# Shaping an antibody against an Actinophytocola protein

A lone histidine sits on a strand amid the hydrophobic and charged side chains of this site. The target is a polyketide cyclase/dehydrase/lipid transport protein from Actinophytocola, and the binder is an antibody Fv, its heavy (HC) and light (LC) chains each numbered sequentially. Every structure and outcome here is computed, and none is measured.

Target: MSQYEIRLASSRDAARVHAALCRVEDVPAHAPDVLSVSRDGDTSSWVLSFRGHPVRWTQRDHHDGLRGEFNQVDGDFVALSGEWAVEPDGEGSTVAYRLSVRTSVPHLAGAIEPMVARALSRAALSVAGPVRVLAGAAVLADPVLSGRS

Starting design: VH: DVQLQESGPSLVKPSQTLSLTCSVTGDSIIFMDLSWIRKFPGNRLEYMGYVTFLGRLNYNPSLKSRISITRDTSKNQYYLDLNSVTTEDTATYYCANGFYDYWGQGTLVTVSA VL: DIVLTQSPATLSVTPGNSVSLSCRASQSVSDQLHWYQQKSHESPRLLIKFASILESGIPSRFSGSGSGTDFTLSINSVETEDFGMYFCQQSRKPPWTFGGGTKLEIK

Co-folded model of the target and the binder:
């Protein structure tokens, strides 16, 4: 299982960033490669266009305080889970975001999982508004695997 | 440009296995999805199954484990096996990518004694 | 399985006139409803994805609308090249399913 961690800085306050991260149904408006997010209670169903092909999953979302977590309940991954936490930092905030992913193609995992993690992480970044990456830039900044970034 | 092309026998006897190949040109299948779809006489389309680049397989339950979809990335090809065919499996068989924006030309397979 | 019912089964139209084709789903498919054209002896061709997104290379006279269970494909000013079969397809819940089709033919 591949794990990825990103830390971000935002000029927006923690409550505002947390609220944006919770509104997963807004992601298609900020990340054009996410074609659909539909919410049903505590689950959300996603369609991500990756290199012109769909990646589909349904995840359970849990939000508590300035934190959130999600895990796939059905979909294209063997396993998908993540968590994020928002902390105040002066008038702004910082976000810690973690993602764990495993696919059914272990011989291609080294090529595929980083690219998928980048796509998922960029979607999360898009709803948080303008941010600066403090750590984990390699996941976000691999343009070769993502096409145009 | 991505192109898909089905190939295989046009005539299969009942109880045999129907085996088809989808050959892909213009891109590597490492990051591709592929579905098999068939069109029966009378213009009814049926989704058969798909394989994703993440390794997810999904089969139409109506095919009840008669179906197998595999791929060979070194040959840039996908394969469909449909076991124990009957005359009801007579159809035009297509391969299509994950959003169905590229389709093969289709291959007519007749199941006849 | 989600059943998609297309109506009418056949639609006769004079070129230059506009038409609408209906697709009704037996349960909600959200926006995951797609439209295809298939002419005689050709493969299906994607026209509209996710209810309303026009596929690249498809003429702007094609448009799609709807959400949930009721969907419409509209063709403004039908051209002779538009005659053929039209299918809807859902991708919300496996197995993916197709409608029975609408034949668009010259009046």
């Amino acid at each position: 299982m591949s794990q990825y961690e990103i830390r971000l800085a935002s000029s927006r306050d923690a409550a505002r960033v947390h609220a944006a991260l919770c509104r997963v149904e807004d992601v298609p408006a900020h990340a054009p490669d996410v074609l659909s997010v539909s919410r049903d209670g505590d689950t959300s169903s996603w369609v991500l266009s990756f290199r012109g092909h769909p990646v589909r999953w349904t995840q359970r979302d849990h939000h508590d305080g300035l934190r959130g977590e999600f895990n796939q309940v059905d979909g294209d991954f063997v396993a998908l889970s993540g968590e994020w936490a928002v902390e105040p930092d002066g008038e702004g905030s910082t976000v810690a975001y973690r993602l764990s992913v495993r696919t059914s193609v272990p011989h291609l995992a080294g090529a595929i999982e980083p690219m998928v993690a980048r796509a998922l992480s960029r979607a999360a970044l898009s709803v948080a508004g303008p941010v600066r990456v403090l750590a984990g830039a390699a996941v976000l900044a691999d343009p070769v695997l993502s096409g145009r970034s | 440009d991505v192109q898909l092309q089905e190939s295989g026998p046009s005539l299969v006897k009942p109880s045999q296995t129907l085996s088809l190949t989808c050959s892909v040109t213009g891109d590597s299948i490492i990051f591709m999805d592929l579905s098999w779809i068939r069109k029966f006489p009378g213009n009814r389309l049926e989704y058969m199954g798909y394989v994703t680049f993440l390794g997810r397989l999904n089969y139409n339950p109506s095919l009840k484990s008669r179906i197998s979809i595999t791929r060979d990335t070194s040959k840039n090809q996908y394969y469909l096996d449909l076991n124990s065919v009957t005359t009801e499996d007579t159809a035009t068989y297509y391969c299509a990518n994950g959003f169905y924006d590229y389709w093969g030309q289709g291959t007519l397979v007749t199941v006849s004694a | 399985d989600i059943v998609l019912t297309q109506s009418p089964a056949t639609l006769s139209v004079t070129p230059g006139n506009s038409v609408s084709l209906s697709c009704r789903a037996s349960q909600s498919v959200s926006d995951q409803l797609h439209w295809y054209q298939q002419k005689s002896h050709e493969s299906p061709r994607l026209l509209i994805k996710f209810a309303s997104i026009l596929e690249s290379g498809i003429p702007s006279r094609f448009s799609g609308s709807g959400s949930g269970t009721d969907f419409t494909l509209s063709i403004n000013s039908v051209e002779t090249e538009d005659f053929g079969m039209y299918f809807c397809q859902q991708s919300r819940k496996p197995p993916w399913t197709f409608g029975g089709g609408t034949k668009l033919e010259i009046k």

## Step 1: HC F31Y, LC S91G

HC Phe31 rests against target Phe50, Arg51 and Met115, while LC Ser91 grazes target Arg56. What follows when the first gains a hydroxyl and the second loses its side chain?

Result: Predicted affinity is lower, and no reliable pose emerges. The hydroxyl may suit its largely hydrophobic surroundings poorly, or glycine may loosen the LC loop.

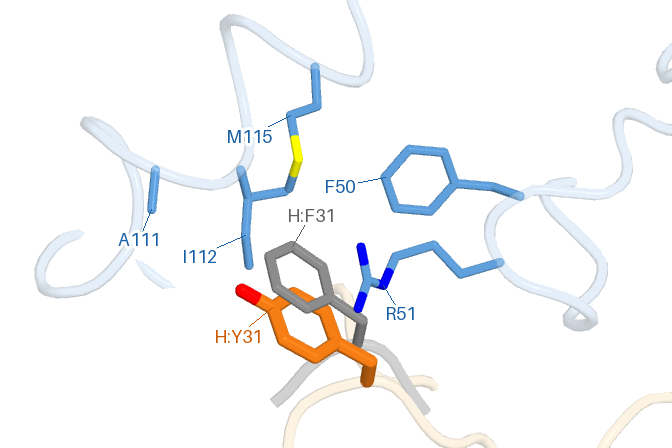
HC F31Y beside target Phe50, Arg51 and Met115, with the old side chain gray, the new one orange and target residues blue. Here and below, any dashes link polar atoms that lie close in one sampled model; the text counts only contacts that most of the models share.

## Step 2: HC L54I, G55A, G98Y

HC Leu54 nestles among target Val55, Asp76, Phe77 and Thr103 and hydrogen-bonds backbone to backbone with Ser104. HC Gly55 skims target Ser104 and Val105; HC Gly98 skims His53, Pro54 and Arg56. How do these swaps fare?

Result: The predicted loss is large, with the pose uncertain. Branching near the backbone, or side chains replacing glycines, may crowd closely fitted loops.

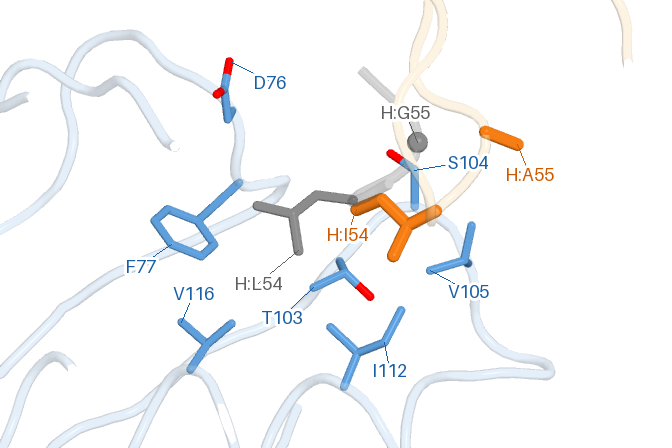
HC L54I and G55A overlaid on the earlier pose, near target Phe77, Thr103 and Ser104.

## Step 3: HC M32Y, LC R92L, W96Y

HC Met32 leans on target His53, LC Trp96 leans on target Arg56, and LC Arg92 brushes target Ser38 and Ser45. What does replacing them do?

Result: The variant ranks much lower and has no dependable pose. Leucine cannot hydrogen-bond to the serines, and tyrosine offers the arginine a smaller face; either might contribute.

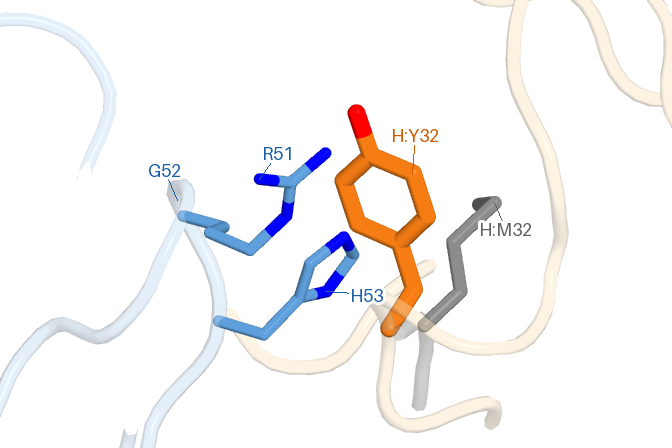
HC M32Y overlaid on the earlier pose, near target Arg51, Gly52 and His53.

## Step 4: HC F31V, LC S91I, R92Y

HC Phe31 meets the target's Phe50 patch, while LC Ser91 and Arg92 lightly touch target Arg56 and the serines, respectively. How do valine, isoleucine and tyrosine compare?

Result: Together they are predicted to be severely damaging. Without a trustworthy pose, no single swap can be blamed.

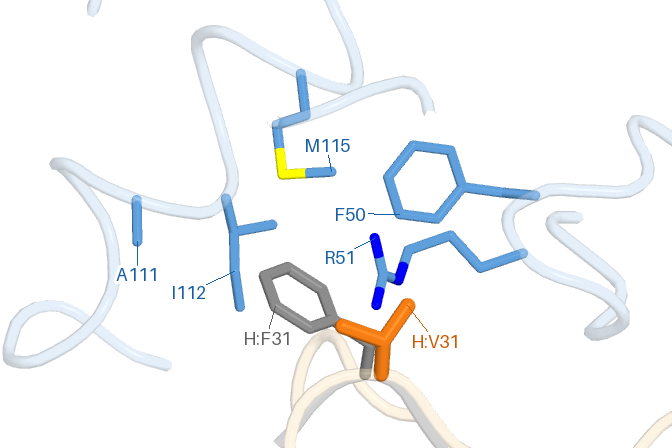
HC F31V overlaid on the earlier pose, near target Phe50, Arg51 and Met115.

## Step 5: HC F31L, G98R, LC S91N

HC Phe31 lies against target Phe50, and HC Gly98 and LC Ser91 both skirt target Arg56. What happens with leucine, arginine and asparagine?

Result: Predicted affinity is far lower, and the pose is unresolved. A new arginine near the target's own could cause crowding or repulsion.

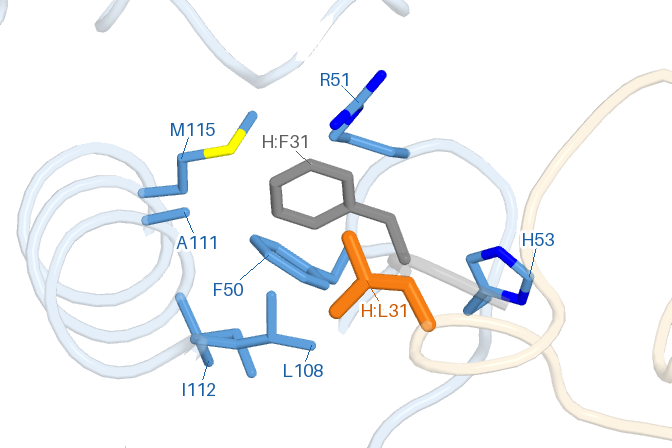
HC F31L near target Phe50, Arg51 and Met115.

## Step 6: HC D33K, F53L, LC F50P

HC Asp33 makes a backbone hydrogen bond with target His53. HC Phe53 contacts target Phe50, Val55 and Ile112, and LC Phe50 covers target Leu35, Ser36 and Val47. What comes of reversing the charge and replacing the aromatics?

Result: A large predicted loss follows, with no convincing pose. The charge reversal or reduced hydrophobic cover could be responsible.

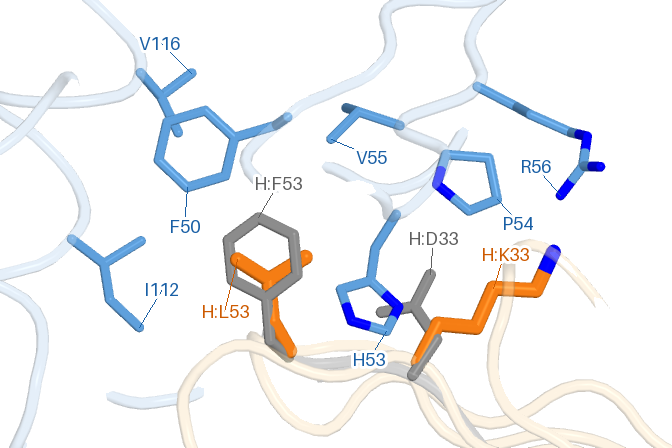
HC F53L and D33K overlaid on the earlier pose, near target Phe50, His53 and Val55.

## Step 7: HC D33I, L54F, R56S

HC Asp33 bonds to target His53, and HC Leu54 sits beside target Phe77. HC Arg56 forms a salt bridge with target Asp74 and contacts Gly75 and Asp76. How does this combination rank?

Result: It ranks far lower and cannot be placed reliably. Serine forfeits the charge facing the target's aspartates, and phenylalanine may overfill the leucine's niche.

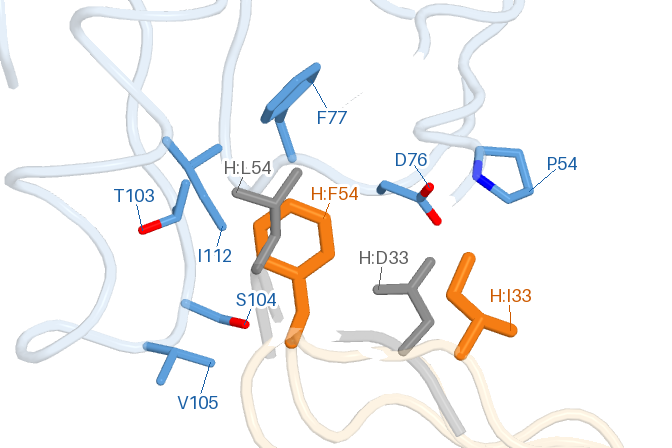
HC L54F and D33I near target Pro54, Asp76 and Phe77.

## Step 8: LC I53R, S91D

LC Ile53 has no lasting target contact, and LC Ser91 only grazes target Arg56. What do charges here bring?

Result: A predicted gain makes this the best design so far, and both swaps carry forward. LC Asp91 forms a salt bridge with target Arg56, and LC Arg53 hydrogen-bonds to the target's Leu35 backbone. New hydrogen bonds also link HC Gly98 to target Arg56 and LC Arg92 to target Ser38. Better polar pairing probably helps, though neither swap is tested alone.

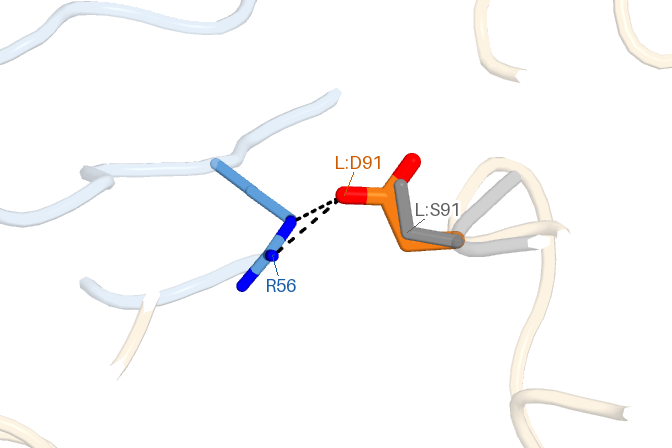
LC S91D beside target Arg56.

## Step 9: HC Y50L, L54F, LC D91N

HC Tyr50 brushes target Asp76, HC Leu54 adjoins target Phe77, and LC Asp91 pairs with target Arg56. What is the effect of changing them together?

Result: Predicted affinity is much lower, with no credible pose. Neutral asparagine cannot keep the salt bridge, and the bulkier HC residue 54 is again suspect.

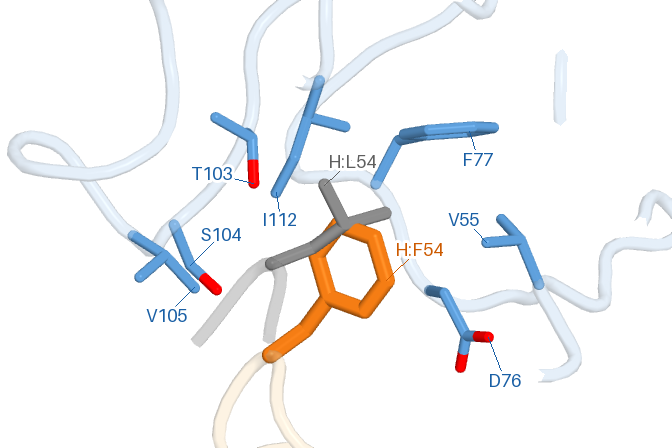
HC L54F near target Val55, Phe77 and Thr103.

## Step 10: LC F50K, R53I, R92Y

LC Phe50 covers target Leu35 and Val47, LC Arg53 bonds to the target's Leu35 backbone, and LC Arg92 bonds to target Ser38. How do their replacements perform?

Result: They are predicted to be highly damaging, and the pose is indeterminate. Lysine likely suits the hydrophobic patch poorly, and isoleucine's side chain cannot hydrogen-bond.

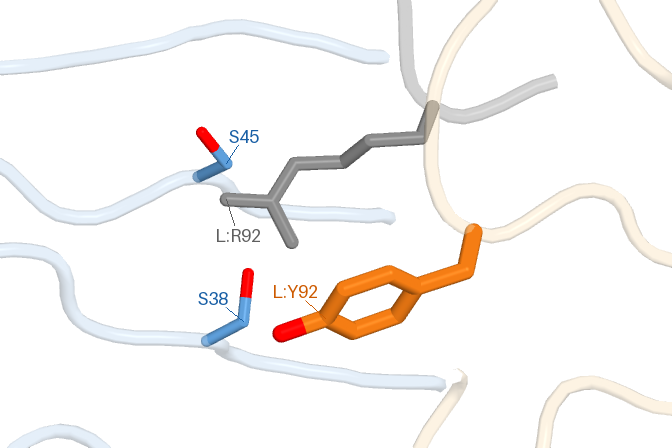
LC R92Y near target Ser38 and Ser45.

## Step 11: HC M32Y, G55H, F99N

HC Met32 touches target His53, and HC Gly55 skims target Val105. HC Phe99 spreads across target Leu35, Ser49, Gly52, His53 and Pro54. What changes with tyrosine, histidine and asparagine?

Result: The variant ranks lower. HC Tyr32 keeps the histidine contact and HC His55 meets target Val105, but HC Asn99 trades broad packing for a hydrogen bond to the target's Gly52 backbone. HC Leu54 also loses target Val55, so thinner packing may explain the drop.

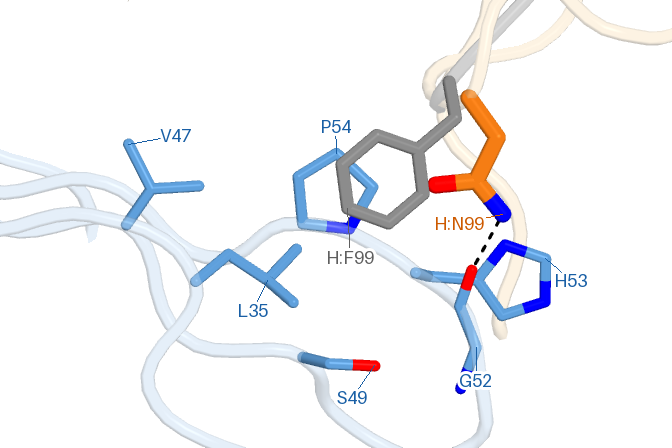
HC F99N near target Leu35, Gly52 and Pro54.

## Step 12: HC I30A, LC D91E

HC Ile30 grazes target Leu108, and LC Asp91 both packs against and pairs with target Arg56. What follows from shortening one and lengthening the other?

Result: The predicted loss is large. LC Glu91 keeps the salt bridge but not the packing, while HC Ala30 stays peripheral. HC Phe31 loses target Phe50, and LC Gln32 loses target Val47. Either swap may shift the fit, suggesting that charge pairing alone is insufficient.

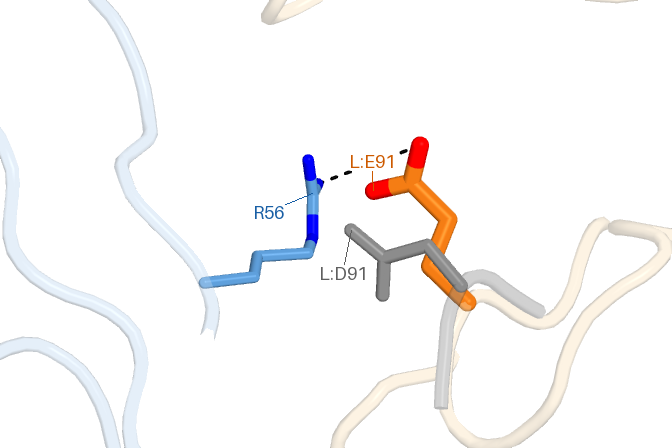
LC D91E beside target Arg56.

## Step 13: HC F31L, T52V, F53I

HC Phe31 and Phe53 share target Phe50 and Ile112, while HC Thr52 brushes target Asp76. How does an aliphatic set compare?

Result: Predicted affinity is higher, and all three swaps carry forward. HC Leu31 contacts target Arg51 and Ile112, HC Val52 meets target Asp76, and HC Ile53 touches target Phe50 and His53. HC Asp33 gains a hydrogen bond to that histidine. Smaller side chains may let the loops settle, though the contacts give no clear explanation.

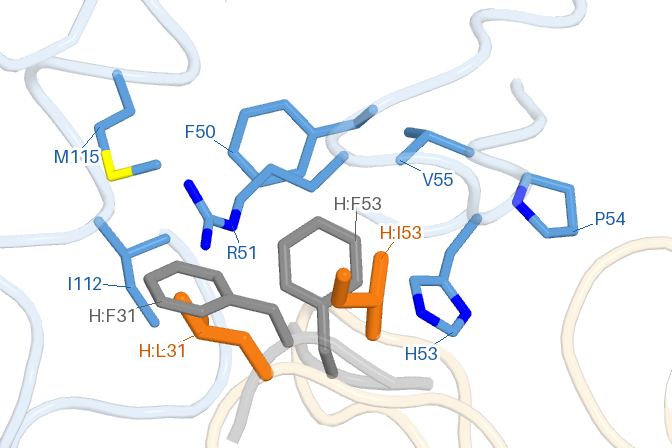
HC F53I and F31L near target Phe50, His53 and Ile112.

## Step 14: HC L31V, V52N, I53F

HC Leu31 touches target Arg51 and Ile112, HC Val52 abuts target Asp76, and HC Ile53 meets target Phe50 and His53. What do valine, asparagine and a restored phenylalanine do?

Result: The set is predicted to be advantageous and is kept. HC Val31 contacts target Phe50, HC Asn52 hydrogen-bonds to target Asp76, and HC Phe53 regains target Val55 and Ile112. An amide plausibly suits the aspartate better than valine, while the ring restores hydrophobic cover.

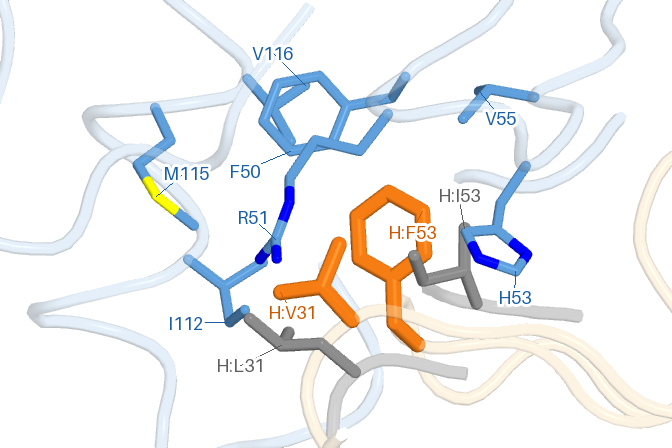
HC I53F and L31V near target Phe50, Val55 and Ile112.

## What does this target want?

Step 14 gives the best design overall, ranking far above the start with a confidently modelled interface. It carries HC F31V and T52N and LC I53R and S91D.

Final design: VH: DVQLQESGPSLVKPSQTLSLTCSVTGDSIIVMDLSWIRKFPGNRLEYMGYVNFLGRLNYNPSLKSRISITRDTSKNQYYLDLNSVTTEDTATYYCANGFYDYWGQGTLVTVSA VL: DIVLTQSPATLSVTPGNSVSLSCRASQSVSDQLHWYQQKSHESPRLLIKFASRLESGIPSRFSGSGSGTDFTLSINSVETEDFGMYFCQQDRKPPWTFGGGTKLEIK

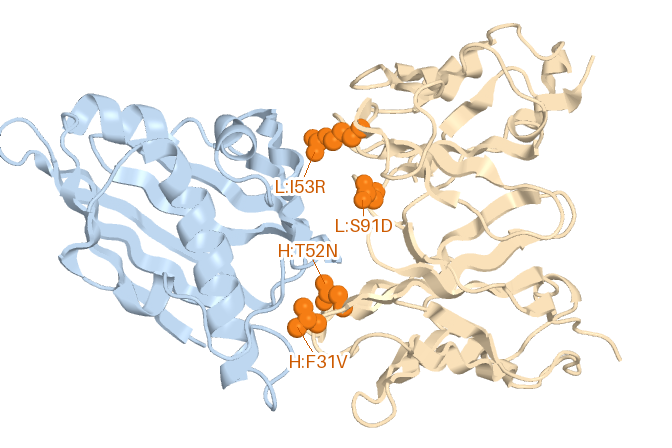
The final complex, with the target pale blue, the binder pale orange and side chains differing from the start as orange spheres.

The predictions favor hydrophobic cover: HC Phe53 on target Phe50, Val55 and Ile112, HC Leu54 beside target Phe77, and HC Phe99 and LC Phe50 over target Leu35 and Val47. HC position 31 can be small and aliphatic, although valine and leucine also appear in losing combinations.

They also favor matched polar partners: LC Asp91, alongside LC Trp96, for target Arg56; HC Tyr50, Asn52 and Arg56 around target Asp76; HC Asp33 for target His53; and LC Arg53 and Arg92 for the target's Leu35 backbone and Ser38.

They disfavor reshaping HC Leu54, enlarging HC Gly55 or Gly98, making HC Phe99 polar, replacing LC Phe50 or Arg92, and neutralizing or lengthening LC Asp91. Each warning comes from combined swaps, so individual blame remains uncertain.